Side-chain changes in a nanobody against a Nitrosocosmicus universal stress protein

A helix that exposes aromatic, aliphatic and charged side chains together poses an awkward chemical problem. A binder must cover the greasy surfaces while leaving the polar groups among them with water or a new partner. Such a helix, with a neighboring loop, forms the site on this target, a universal stress protein family protein from Nitrosocosmicus.

Target sequence, possibly one domain of the protein: MDLRVILVPYDSSYFSENALEYAVYLAKVIFLGDPKKRIIKVIMLHVIQEIPLTKTLLGKMKINRKNKNLSLNEHADSIYQETKTLMQKDMDEKKKTYKSIDGIKIESRILYGDPANQIIDYSNSYRVDLIVMGSNGLQGLAKFKGLGSVSRKVSEAVSRPMTIIR

Starting nanobody: QVQLVESGGGLVQAGGSLRLSCAASGSTFSNYIVGWYRQAPGKERELVAAINNKGSTIYYADSVKGRFTISRDNAKNTVYLQMNSLKPEDTAVYYCAAVGLYSSNSYWGQGTQVTVSS

Backbone model:
Amino acid sequence: MDLRVILVPYDSSYFSENALEYAVYLAKVIFLGDPKKRIIKVIMLHVIQEIPLTKTLLGKMKINRKNKNLSLNEHADSIYQETKTLMQKDMDEKKKTYKSIDGIKIESRILYGDPANQIIDYSNSYRVDLIVMGSNGLQGLAKFKGLGSVSRKVSEAVSRPMTIIR
Amino acid sequence: QVQLVESGGGLVQAGGSLRLSCAASGSTFSNYIVGWYRQAPGKERELVAAINNKGSTIYYADSVKGRFTISRDNAKNTVYLQMNSLKPEDTAVYYCAAVGLYSSNSYWGQGTQVTVSS
């Protein structure tokens, strides 16, 4: 077994947390059996997807006329920065859950763009040995077409081995 | 403090079946991830199959998928490896090992020989 790098697309959903748990579990049993005791890297990758901003959406976020000198791009940048901060905090807290485990190094990365394309590009650029990915339901709620399509697009286009966790 | 004992190995013809058992004493398996490993002469030990503490998540090596089945019975403190459609390439010493769910504590059995004749 020559598994060194596992990529876990992560969005703090139930499905992505199960995927992370599986990746760590697999890394532990591989490390245990490796006579060379080589470290296995688990990468939590979150992709912040751009959303179209409209006057209606900004109004719902209480960005009102008192801030009328701010452009739509400046409002969008503020939202993306807050999202990045919250996701980084969540991923940092999740990494602490596994701090005491020998042989496994958990890292986090945040990218911007199309989730499927970023996952595919990252897996190729970092020579990822396995992608472990949730089935992508919206926290087990309504089937949201956009979110379900990410795992499908990745599985159809990626040249790396992949496991989908439900 | 955990002691693991494998059993069920032996000599079998190609295409045959064996069931390996890994029994624990000194503590319960309910807090442990369990893996089956094998080592043929002159080769590195390889992971064959693994099962999480609840039995809900299972891994198989590609070389054994569809032929081997791992299971656990926590009431009996035992993990099983059902090996079907055995091939000469499956000939090895088979080991079970346990590792803590959130720790690095680990334990190994002594191994059991499986020999598949052509």

None of these nanobodies has been made or assayed, and every structure and outcome is a prediction. Numbering runs sequentially along each chain and follows no antibody scheme.

At the start, the binder's I33 in CDR1 and several CDR2 residues gather around target Y25. CDR3 offers main-chain hydrogen bonds to target K28 and reaches the loop at target Y98 and S100, while framework residues cover target V29, L32 and G33. Each mutant is built on and compared with the reference, the best design so far. Changes always refer to the binder.

1. Y59F is neither favored nor disfavored by the calculation. This CDR2 tyrosine rests against target M1 and L26, and phenylalanine keeps both contacts. The hydroxyl seems to contribute little here, and the starting design remains the reference.

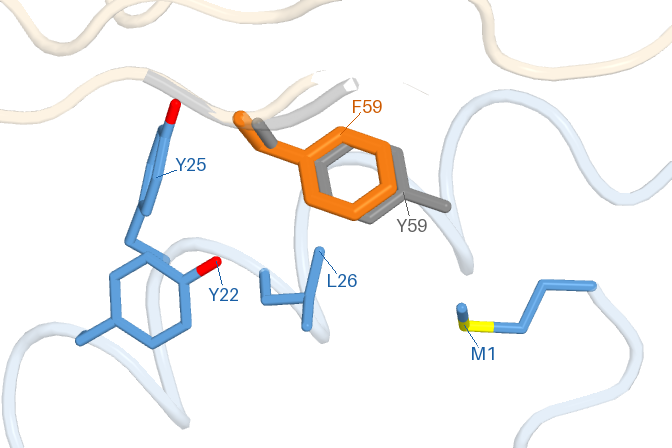
Y59F near target M1, Y22, Y25 and L26, with the old side chain gray, the new one orange and target residues blue. These views use one predicted model apiece and draw its polar contacts as dashes; only those that persist from model to model count as bonds in the text.

2. N52D is strongly disfavored. In CDR2, N52 lies against target Y25, but with aspartate the binder cannot be placed reliably. The two side chains are nearly the same shape, so the likely cost is a negative charge held beside an aromatic ring and partly shielded from water.

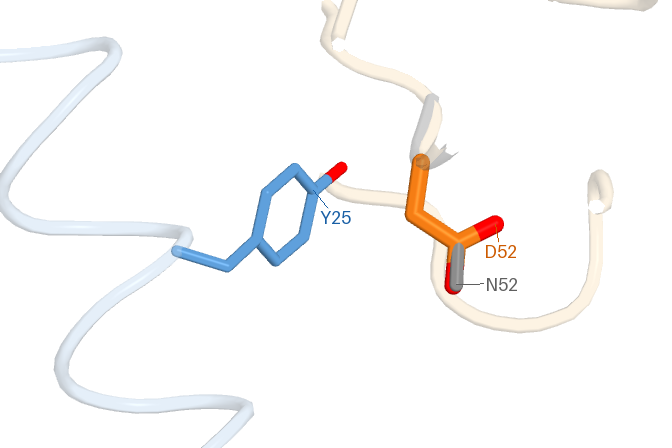
N52D beside target Y25, with the mutant laid onto the reference pose.

3. With S104K, the calculation shows no real preference. The CDR3 serine only grazes target S100, I101 and D102, whereas lysine leans on D102, and binder A97 picks up a contact with target L32. Although lysine and aspartate carry opposite charges, no salt bridge appears. The change is not kept.

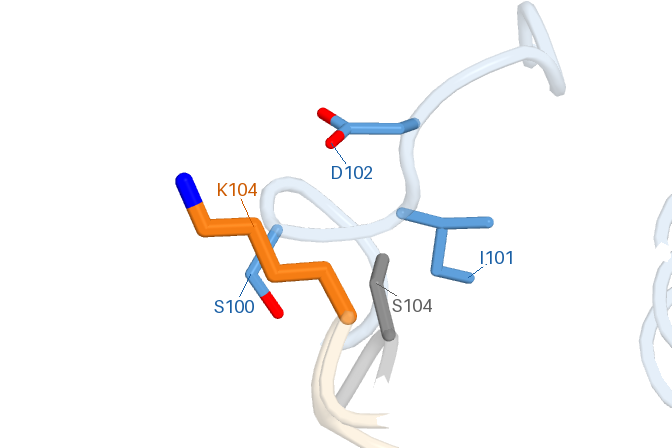
S104K with target S100, I101 and D102.

4. The calculation favors V99I/S106T, which becomes the reference. Both changes add a methyl group in CDR3. I99 keeps the valine's contacts with target K28 and L32, and T106 settles against L32, which serine hardly reached. In the framework, binder Y37 now also meets target L32 and binder L47 meets target I30, while binder Y59 loses target M1. Fuller nonpolar cover of L32 is a plausible explanation, though neither change can be credited alone.

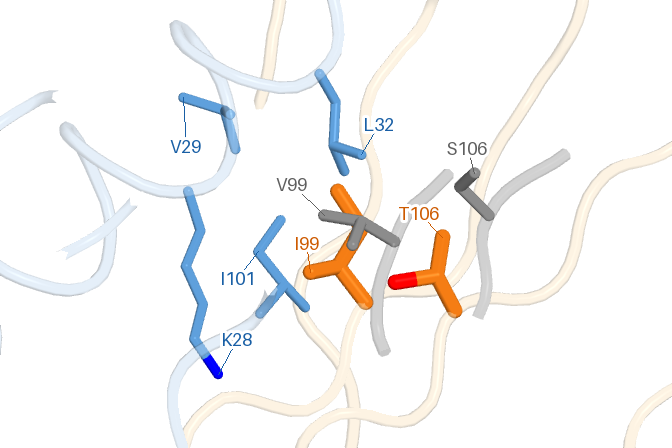
V99I/S106T among target K28, V29, L32 and I101.

5. Y59F/Y102I is heavily disfavored. Position 59 stays against target L26. In CDR3, Y102 had hydrogen-bonded to target E21 and touched target Y98; isoleucine keeps the Y98 contact and makes a main-chain hydrogen bond to target S100, but the E21 bond is gone and the binder shifts. Since Y59F was neutral in the starting design, suspicion falls on Y102I, whose short, branched side chain has no polar tip.

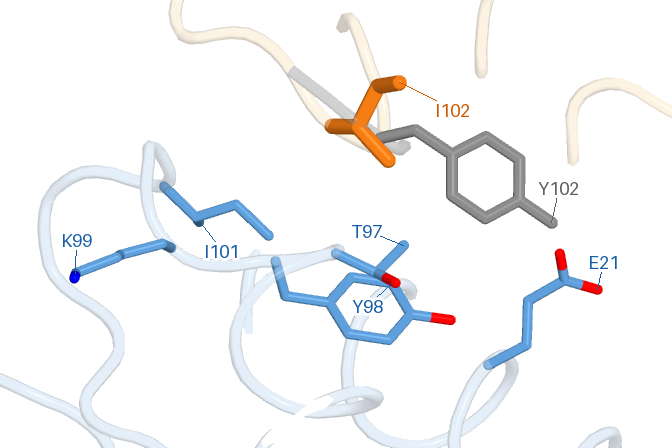
Y102I with target E21, T97, Y98, K99 and I101.

6. S104F is also disfavored by a wide margin. Serine skims the target loop from K99 to I101, and phenylalanine presses against K99 and S100. More contact therefore need not mean better predicted binding. A rigid, nonpolar ring may be a poor match for this largely polar stretch.

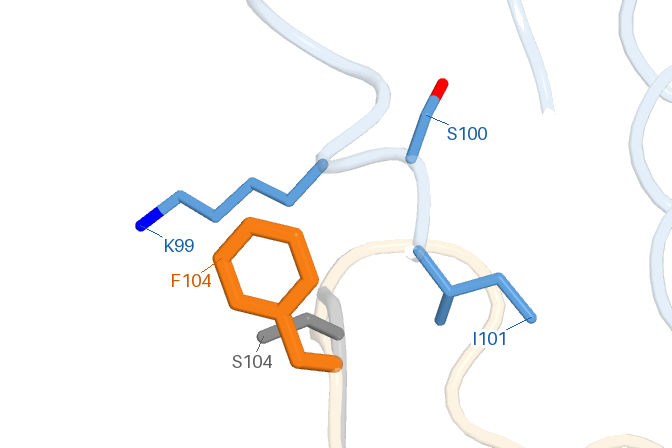
S104F against target K99, S100 and I101.

7. L101F is disfavored by the calculation. This CDR3 leucine nestles among target E21, V24, Y25 and Y98, with its main chain hydrogen-bonded to target K28. Phenylalanine retains all of that, but binder I99 loses its contact with target K28 and binder Y102 its bond to target E21. The larger ring appears to fit only by displacing its neighbors.

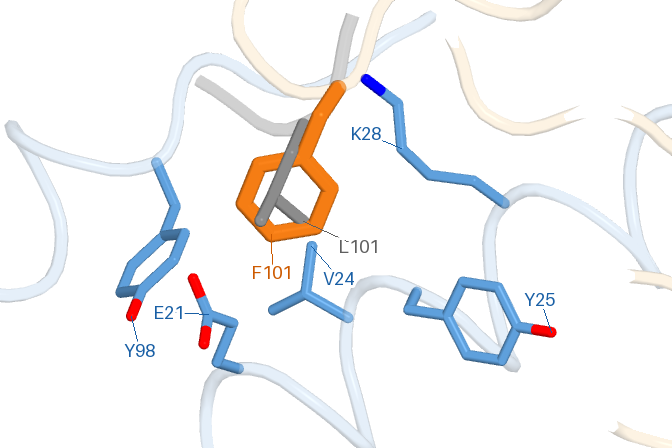
L101F among target E21, V24, Y25, K28 and Y98.

8. Y59E is favored and joins V99I/S106T in the reference. Where tyrosine touched only target L26, glutamate lies along both Y25 and L26 and hydrogen-bonds to target Y22. Binder L47 gives up its contact with target I30. Glutamate probably suits the spot because its methylenes can lie on nonpolar surface while its carboxylate accepts a bond from the tyrosine hydroxyl, a partner that neither aromatic residue engaged.

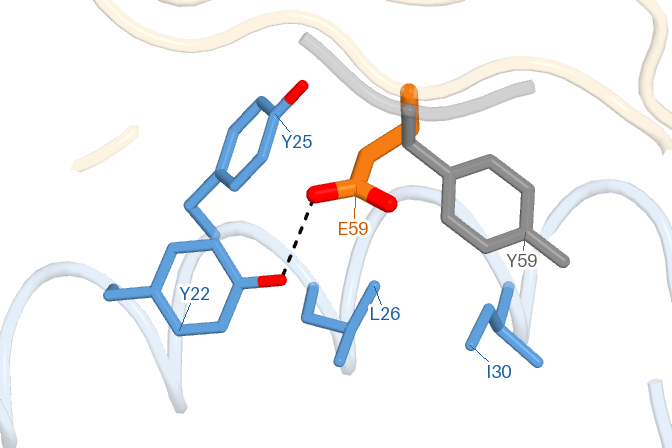
Y59E with target Y22, Y25, L26 and I30.

9. The calculation strongly disfavors I33L/S104T. In the reference, I33 of CDR1 contacts target Y25, while S104 touches target I101 and shares a backbone-to-backbone hydrogen bond with target K99. The mutant has no dependable binding pose. Both changes look mild, but each alters branching next to the main chain, and either or both could be responsible.

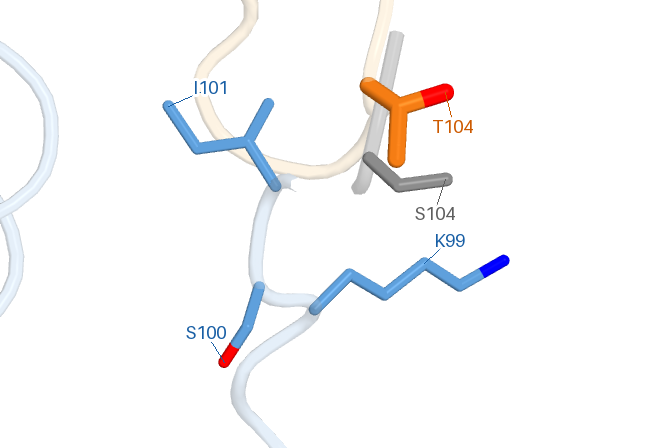
S104T beside target K99, S100 and I101.

10. G100D/S103H is sharply disfavored. Both original CDR3 residues hydrogen-bond to target K28 through their main chains. In the mutant, the binder adopts a different pose and neither position keeps a stable contact. An aspartate near a lysine may look attractive, but glycine allows backbone shapes that other residues resist, and losing it could distort the loop. The histidine's share of the effect cannot be separated out.

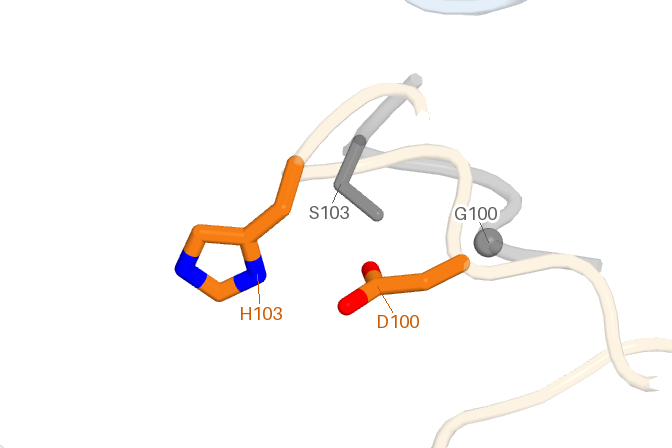
G100D/S103H, with the old binder laid onto the new pose and no target residue close enough to be drawn.

11. T106E is disfavored. Glutamate still reaches target L32, as threonine did, while binder A50 in CDR2 loses its contact with target Y25. A carboxylate is probably a poorer neighbor for leucine than threonine's methyl group, and it gains no hydrogen bond in compensation.

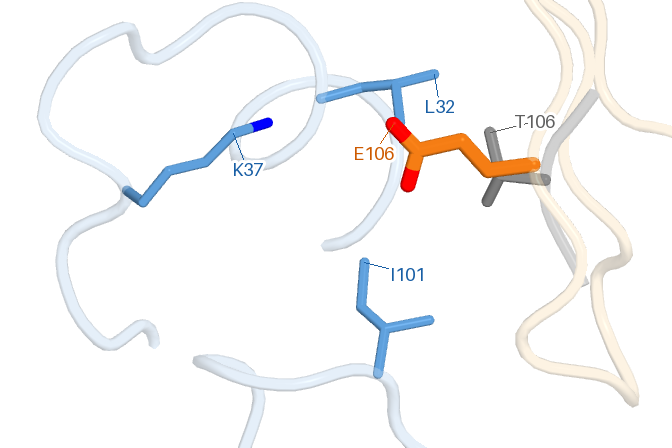
T106E with target L32, K37 and I101.

12. S104L, too, is disfavored by the calculation. Leucine keeps the contact with target I101 and adds S100, but the serine's main-chain bond to target K99 disappears. Making room for a branched, nonpolar group may pull the two backbones out of alignment.

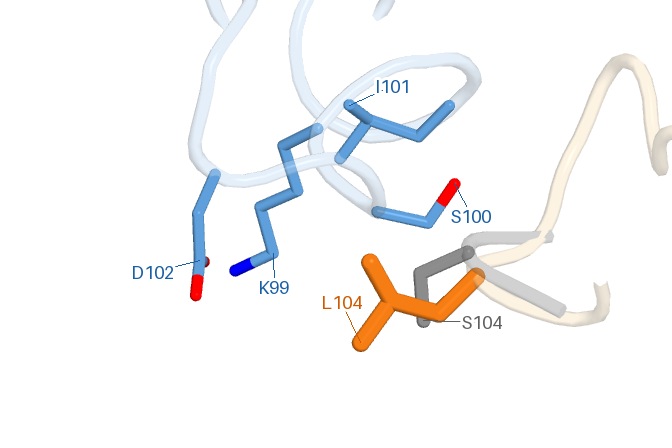
S104L with target K99, S100, I101 and D102.

13. The calculation disfavors S104Y. Tyrosine lies against target K99 and S100, giving up the I101 contact and the backbone bond to K99. Together with phenylalanine and leucine, it suggests that this position resists bulky rings and branches. Length alone is an unlikely cause, since the flexible lysine was tolerated in the starting design.

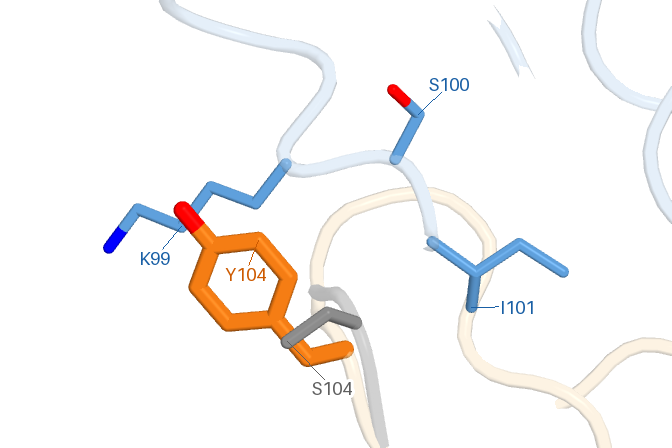
S104Y against target K99, S100 and I101.

14. S103Q makes no appreciable difference to the calculation and is not carried forward. Glutamine preserves the serine's hydrogen bond to target K28, which is understandable because the bond comes from the main chain. This tolerance hints that G100D was the more disruptive change in mutant 10, although histidine was never tried alone.

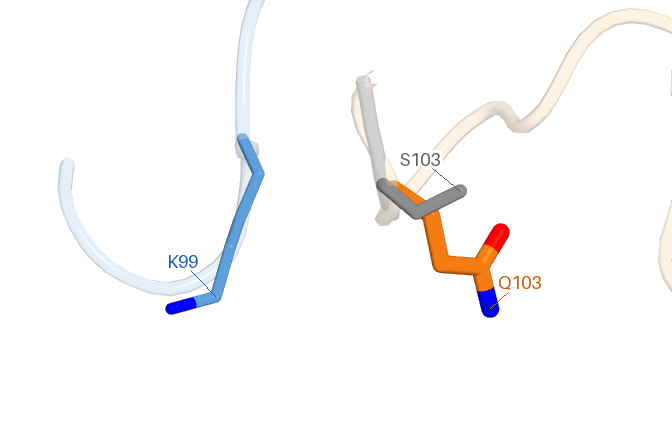
S103Q near target K99.

15. T57F is favored by the calculation and enters the reference. The CDR2 threonine touched target Y22 and Y25, with a main-chain hydrogen bond to Y25. Phenylalanine keeps these and extends to target E21, and binder E59 gains a main-chain bond to Y25. The broad ring likely covers this tyrosine-rich face of the helix more completely than threonine can.

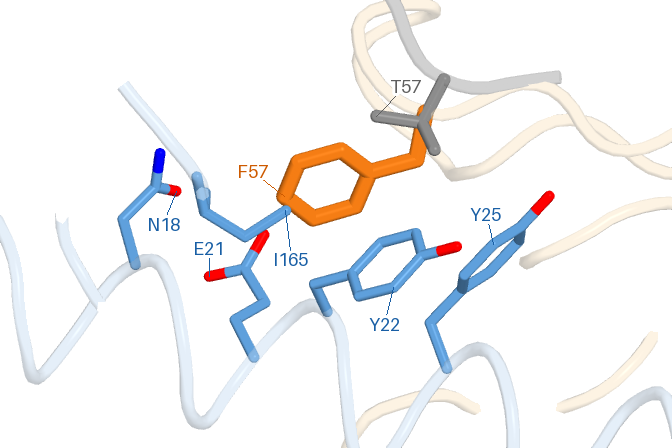
T57F with target N18, E21, Y22, Y25 and I165.

16. Y102R comes out about even with the reference, which is retained. Here the tyrosine rests on target T97 and Y98. Arginine stays against Y98, forms a salt bridge with target E21, hydrogen-bonds to T97 and Y98, and makes a backbone bond with target K99. These new links may only repay the cost of taking a charged, flexible side chain out of water. Evidently the position does not require a ring.

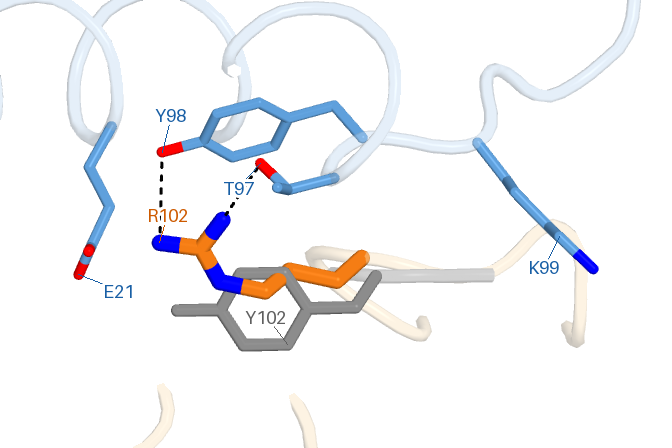
Y102R with target E21, T97, Y98 and K99.

17. For F57W, the calculation is essentially indifferent. Tryptophan keeps the phenylalanine's contacts and reaches target N18 as well, but binder A50 loses its contact with target Y25 and binder E59 its main-chain bond to that residue. The gain at the edge may be offset by losses at the center, and F57 stays.

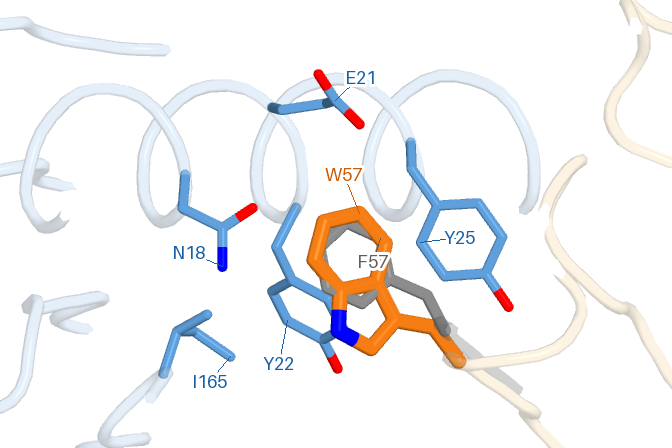
F57W with target N18, E21, Y22, Y25 and I165.

18. A50E is strongly disfavored. The small CDR2 alanine sits against target Y25 and V29 and hydrogen-bonds to Y25 through its main chain. With glutamate, no reliable pose is found. A longer, charged side chain probably has neither room nor a partner in this nonpolar spot.

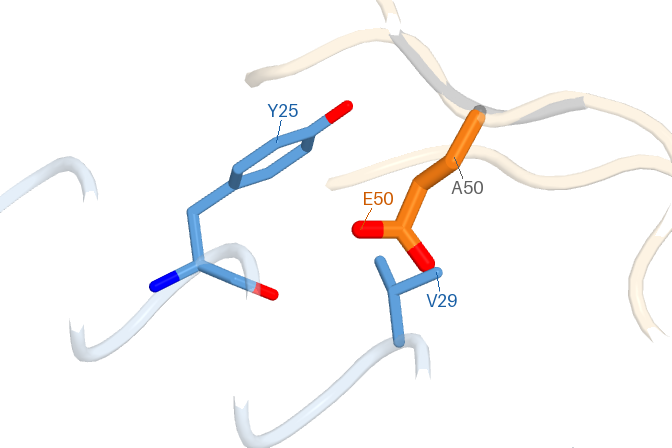
A50E beside target Y25 and V29, with the mutant laid onto the reference pose.

The best design overall is mutant 15, which carries T57F/Y59E/V99I/S106T. The calculation favors it strongly over the starting nanobody, and its interface is predicted with confidence.

Final sequence: QVQLVESGGGLVQAGGSLRLSCAASGSTFSNYIVGWYRQAPGKERELVAAINNKGSFIEYADSVKGRFTISRDNAKNTVYLQMNSLKPEDTAVYYCAAIGLYSSNTYWGQGTQVTVSS

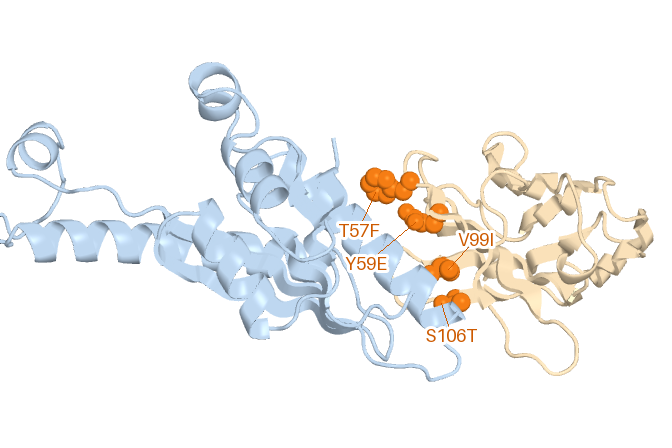
The whole final complex, with the target pale blue, the binder pale orange and the side chains that differ from the start shown as orange spheres.

On this target, the predictions favor a binder built around Y25, K28 and L32 of the helix. Around target Y25, they favor keeping binder I33, a small A50 and a neutral N52, with an aromatic ring at binder 57, where phenylalanine is enough. Glutamate is preferred at binder 59, where it can hydrogen-bond to target Y22. Target K28 is held by the main chain of binder 100, 101 and 103, best supported so far by glycine at 100 and leucine at 101, while 103 accepts serine or glutamine. For target L32, the preferred cover is the pair I99 and T106, alongside framework Y37 and W108. Toward the target loop, binder 102 seems to suit a long side chain with a polar tip, and binder 104 can remain serine.

The predictions weigh against acidic side chains at binder 50, 52 and 106, which face aromatic or aliphatic surface, against a ring at 101, and against rings or leucine at 104. They favor added bulk or charge only where it complements the target's surface and leaves the central contacts largely undisturbed.